The target was a predicted nucleic acid-binding protein with a PIN domain, from Bacteroidota.

Target sequence: MNDNVFLDTNILVYSYSFTEKDKQKIARKLIAESNSYISTQVIQELLNTLTKKFGINWDNAKNAARESLQNNSLFVNNEKTIIKACEIAQKYRYSFYDSLIISAAISCNCVMLCSEDLQHGQIIEGKLKIINPFF

Starting nanobody, numbered sequentially along the chain: QVQLVESGGGLVQAGGSLRLSCAASGFTVSSNLMRWYRQAPGKEREWVAAIFPYLGTTYYADSVKGRFTISRDNAKNTVYLQMNSLKPEDTAVYYCNVLVRQPDGFLYQYWGQGTQVTVSA

All structures and changes in binding were computed predictions, not laboratory measurements.

The first trial, Arg101→Lys + Gln109→His in the nanobody's CDR3, was predicted to be severely damaging. Arg101 had hydrogen-bonded to the backbone of target Leu69 and Asn72, whereas lysine found no lasting partner. Since His109 kept the bond to target Asn35, the likelier cause was losing arginine's longer reach and multiple donors. The starting design remained the incumbent.

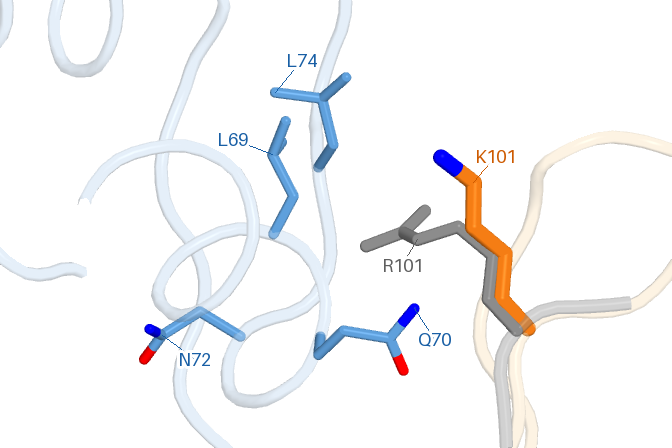
Arg101→Lys near target Leu69 and Asn72, with the old side chain gray, the new one orange and target residues blue. Here and below, any dashes link polar atoms that lie close in one sampled model; the discussion ignores those that don't recur across predictions.

Tyr59→Leu + Gln109→Leu was also predicted to be highly damaging. In CDR2, Tyr59 had lain against target Arg28 and Lys29 and hydrogen-bonded to the former. Leucine side chains could supply neither that bond nor Gln109's, but the variant had no reliable pose in which to check this explanation.

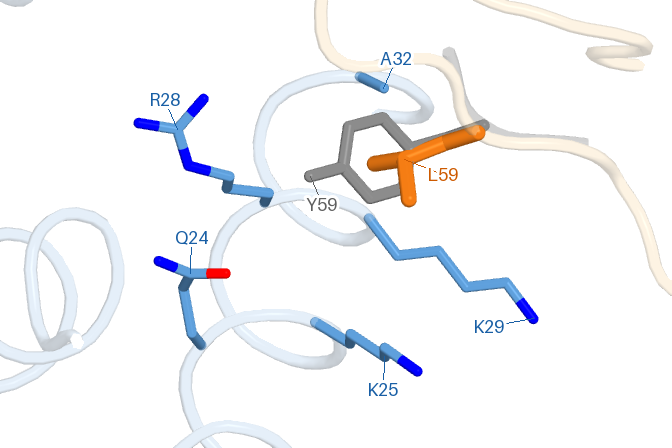
Tyr59→Leu beside target Arg28, Lys29 and Ala32.

For Leu33→Gly + Phe52→Met, the predicted effect was severely damaging. Leu33 in CDR1 and Phe52 in CDR2 had both touched target Asn71, with the ring also covering target Arg28, Ile31 and Ala32. The mutations may have hollowed out this shared patch, although the new complex could not be modelled confidently.

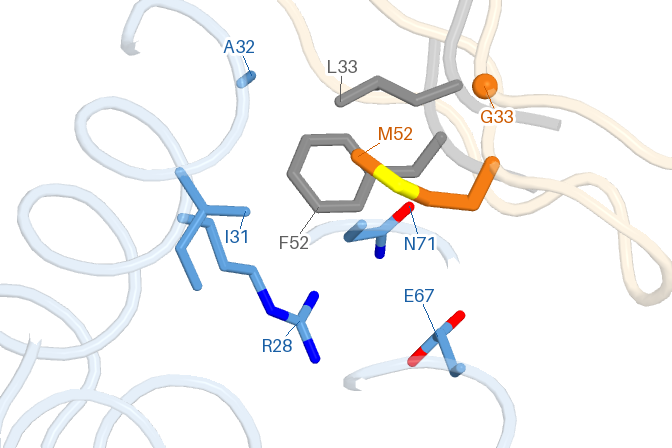
Leu33→Gly + Phe52→Met with target Arg28, Ile31, Ala32 and Asn71.

The CDR2 combination Phe52→Tyr + Tyr54→Phe + Thr57→Asp was predicted to be advantageous and became the incumbent. Where Thr57 had only grazed target Arg28, Asp57 formed a salt bridge. Tyr52 bonded to that arginine's backbone and met target Glu67, but gave up packing on Ile31, Ala32 and Asn71, while Phe54 made only glancing contact. The charge pair was a plausible source of the gain, though it was not tested alone.

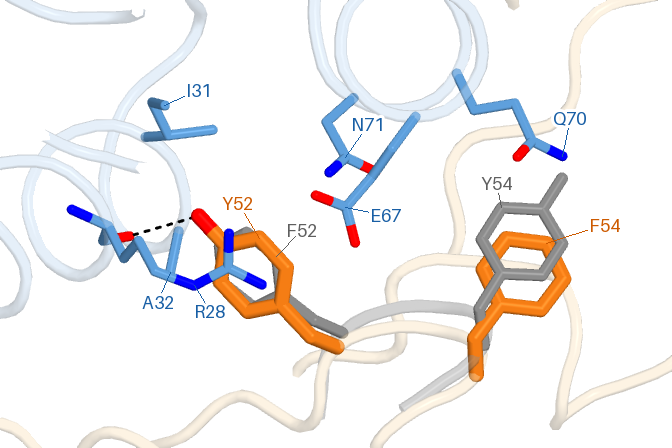
Phe52→Tyr + Tyr54→Phe with target Arg28, Glu67 and Gln70.

Next came Tyr52→Phe + Leu99→Gly, which was predicted to be advantageous. Phe52 regained its original contacts, and neighbouring Pro53 and Phe54 settled against target Asn71 and Glu67, respectively. In CDR3, Gly99 gave up leucine's contact with target Asn71. Either the restored ring or the freed space could have improved the fit. The new incumbent carried Phe54, Asp57 and Gly99 as its differences from the start.

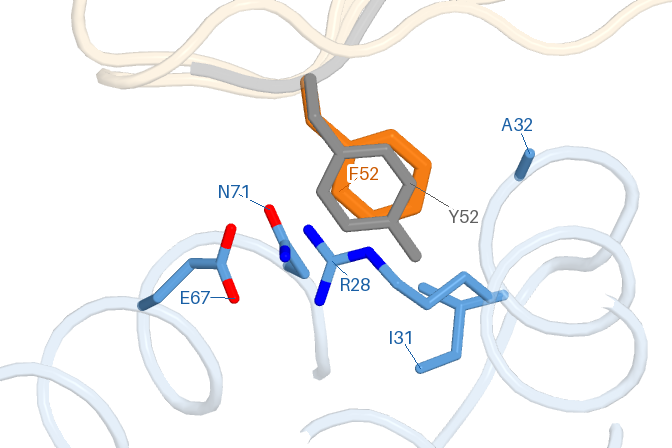
Tyr52→Phe among target Arg28, Ile31, Ala32 and Asn71.

Ser30→Gly + Phe52→Tyr was predicted to be damaging, so the incumbent stayed. Position 30 in CDR1 had no persistent contact in either form. Tyr52 again traded broad packing for a bond to the backbone of target Arg28, and Phe54 lost its packing too. This suggested that the hydroxyl fitted poorly, although glycine might also have loosened CDR1.

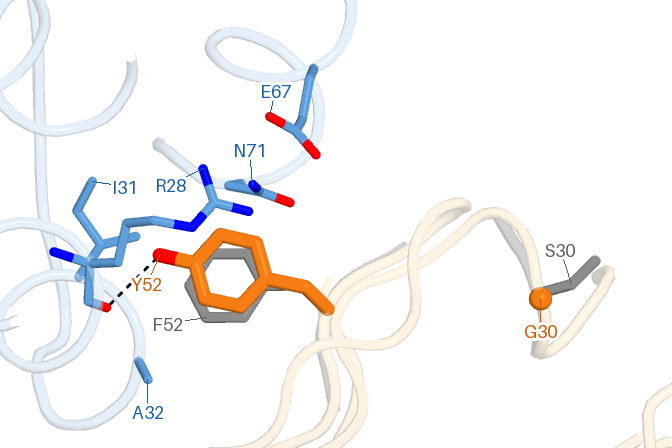
Ser30→Gly + Phe52→Tyr with target Arg28, Ile31 and Ala32.

The prediction for Arg35→Leu + Phe106→His was damaging. Arg35 in CDR1 had donated hydrogen bonds to the backbone of target Ile31, Ala32 and Ser34, at the end of a helix, whereas leucine merely touched Ala32. In CDR3, His106 lost phenylalanine's packing against target Tyr37, Ser73, Leu74 and Phe75. Either loss could have explained the result.

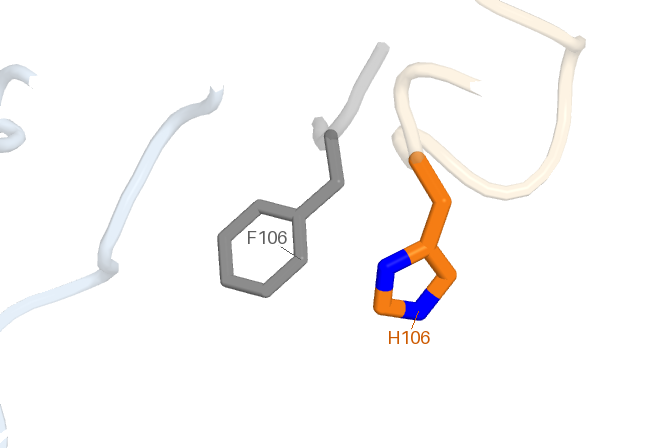
Phe106→His, with the old binder laid onto the new pose and no target residue near enough to draw.

Phe52→Ile + Leu107→His was predicted to be strongly damaging. The branched isoleucine only brushed target Ala32, and framework Trp47 lost its hold on that residue. In CDR3, His107 added hydrogen bonds to the backbone of target Gln70 and Asn72, but shed leucine's packing on Asn71 and Ser73. The new polar bonds apparently could not offset the poorer fit.

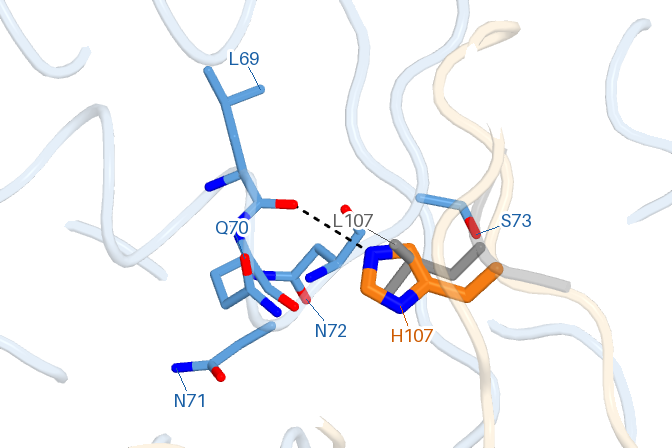
Leu107→His beside target Gln70, Asn71, Asn72 and Ser73.

Ser31→Met + Tyr59→His was predicted to be tolerated, with no clear change, and the incumbent was retained. Residue 31 in CDR1 bonded to target Gln70 through its own backbone, which methionine preserved. His59 still rested on target Arg28 and exchanged Lys29 for Ala32, suggesting that a smaller ring could serve there.

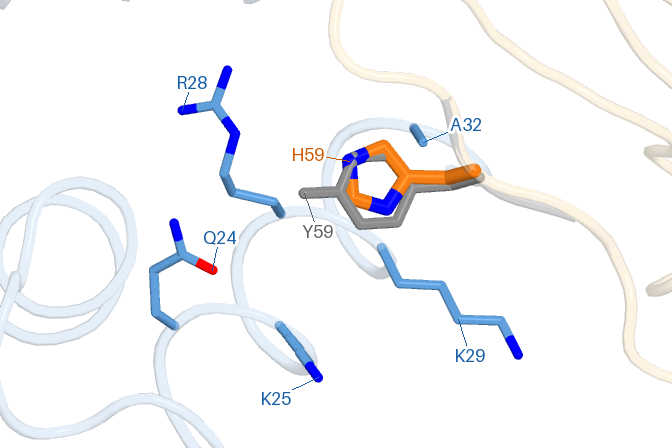
Tyr59→His beside target Arg28, Lys29 and Ala32.

Together, Tyr59→Asn + Phe106→Tyr + Leu107→Phe were predicted to be damaging. Asn59 and Phe107 still touched the target, but Tyr106 lost its seat, and the backbone bond between binder Gly105 and target Leu74 disappeared. The added hydroxyl or the bulkier neighbour may have displaced CDR3 from the target's strand.

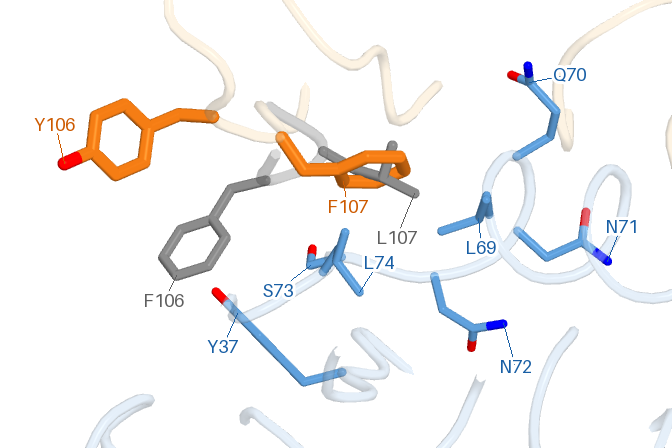
Phe106→Tyr + Leu107→Phe with target Tyr37, Asn72, Ser73 and Leu74.

In CDR2, Ala50→Leu + Phe52→Asn + Phe54→Thr was predicted to be severely damaging. No dependable pose emerged, leaving the cause uncertain. Leucine may have crowded target Ala32, where the small Ala50 had fitted, while two short polar residues probably could not cover the helical surface as the rings had.

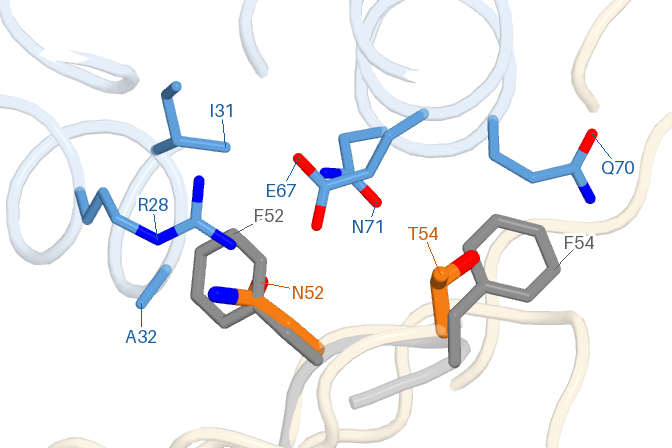
Phe52→Asn + Phe54→Thr, laid onto the earlier design's pose, with target Arg28, Ala32, Glu67 and Asn71.

Arg35→Ala + Pro53→Ser had a strongly damaging predicted effect. Alanine lost all of arginine's bonds to the target backbone, and Ser53 only skimmed target Asn71, where proline had packed. Removing the donors at the helix end, relaxing CDR2, or both could have been responsible.

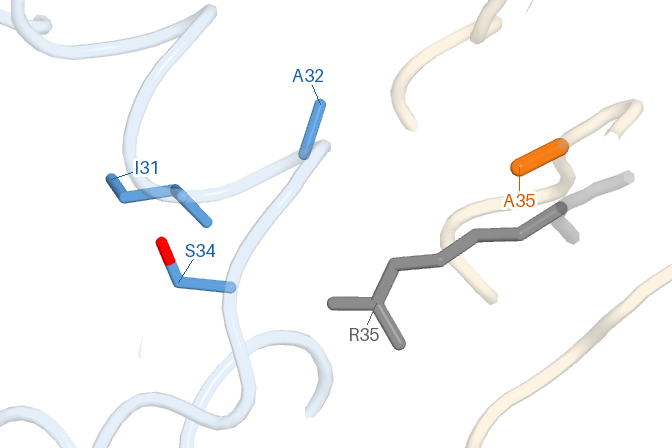
Arg35→Ala opposite target Ile31, Ala32 and Ser34.

Tyr59→Trp + Phe106→Trp was predicted to be damaging. Trp59 extended its packing to target Lys25 and Ala32, but Trp106 kept only target Tyr37, losing Ser73, Leu74 and Phe75. As with histidine and tyrosine at 106, a different ring seemed unable to match phenylalanine's fit, although a cost from Trp59 could not be excluded.

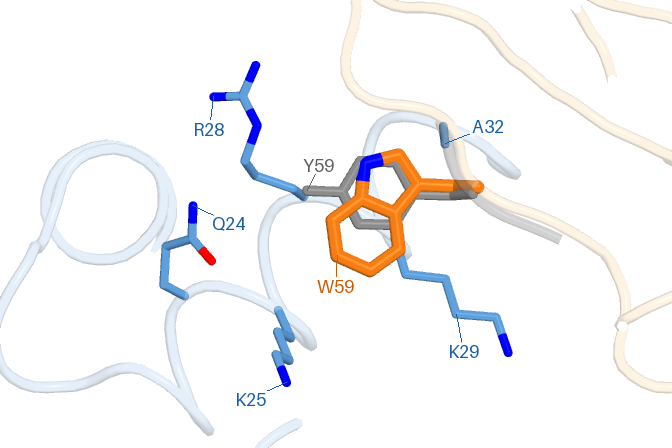
Tyr59→Trp beside target Lys25, Arg28, Lys29 and Ala32.

The combination Ser31→Asn + Arg35→Lys + Leu107→Val was predicted to be highly damaging. Lys35 kept arginine's contacts, so these did not explain the decline. Asn31, however, lost the backbone bond to target Gln70, and the shorter Val107 lost both close packing and the backbone bond to target Ser73. Disruption along that stretch was the likelier cause.

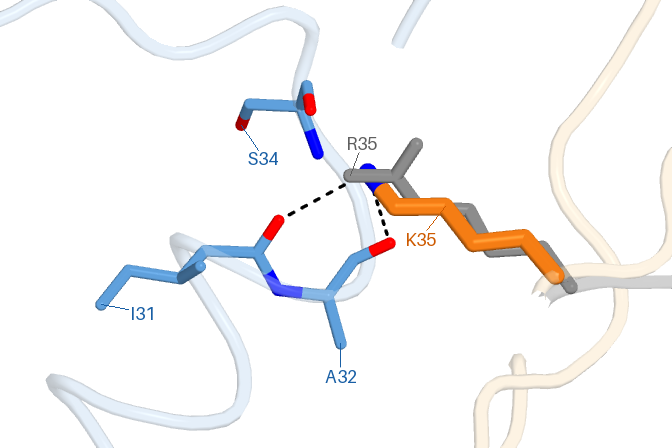
Arg35→Lys opposite target Ile31, Ala32 and Ser34.

Arg35→Tyr + Pro53→Asn + Leu107→Ser was predicted to be severely damaging. The binder could not be placed with confidence, so its new contacts were unknown. Tyrosine probably could not reproduce arginine's hydrogen bonds, while asparagine and serine replaced nonpolar surfaces that had rested on target Asn71.

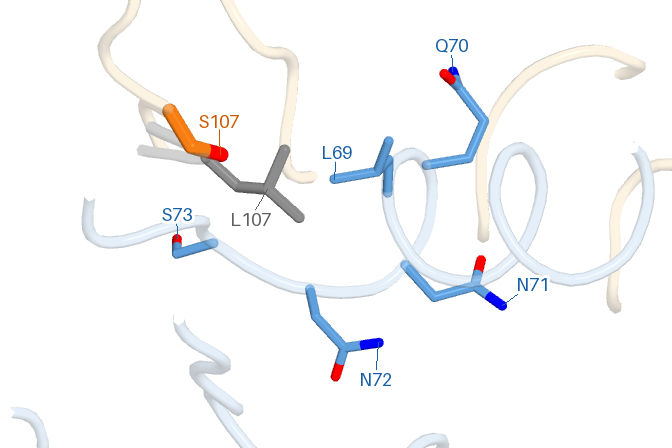
Leu107→Ser, laid onto the earlier design's pose, with target Asn71, Asn72 and Ser73.

The best design overall was the incumbent from the fifth trial. It carried Tyr54→Phe + Thr57→Asp + Leu99→Gly, together predicted to be strongly advantageous relative to the start.

Final sequence: QVQLVESGGGLVQAGGSLRLSCAASGFTVSSNLMRWYRQAPGKEREWVAAIFPFLGDTYYADSVKGRFTISRDNAKNTVYLQMNSLKPEDTAVYYCNVGVRQPDGFLYQYWGQGTQVTVSA

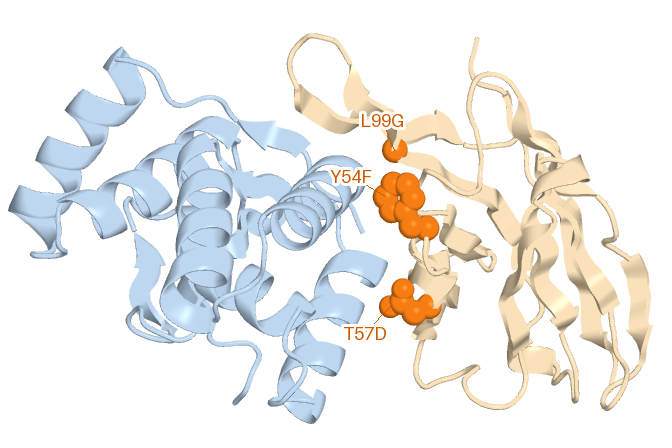
The whole final complex, with the target pale blue, the binder pale orange and side chains that differ from the start as orange spheres.

Against this target, the predictions favored a binder with two well-seated phenylalanines: Phe52 across the helices bearing target Ala32 and Asn71, and Phe106 on the strands around target Tyr37 and Leu74. Nonpolar Leu33, Trp47, Ala50, Pro53, Phe54 and Leu107 extended the packing. They also favored arginines at binder positions 35 and 101 to bond with the target's backbone, while acidic Asp57 and Asp62 paired with target Arg28 and Lys29. Binder positions 31 and 59 allowed some latitude, accepting methionine and histidine, and position 99 needed no side chain.

The predictions argued against replacing either key phenylalanine, even with another ring, removing the arginine donors, or changing the size or polarity of Leu107. Because every trial combined mutations, these preferences remained inferences, but an extra hydrogen bond was repeatedly no guarantee of better predicted binding when close packing was lost with it.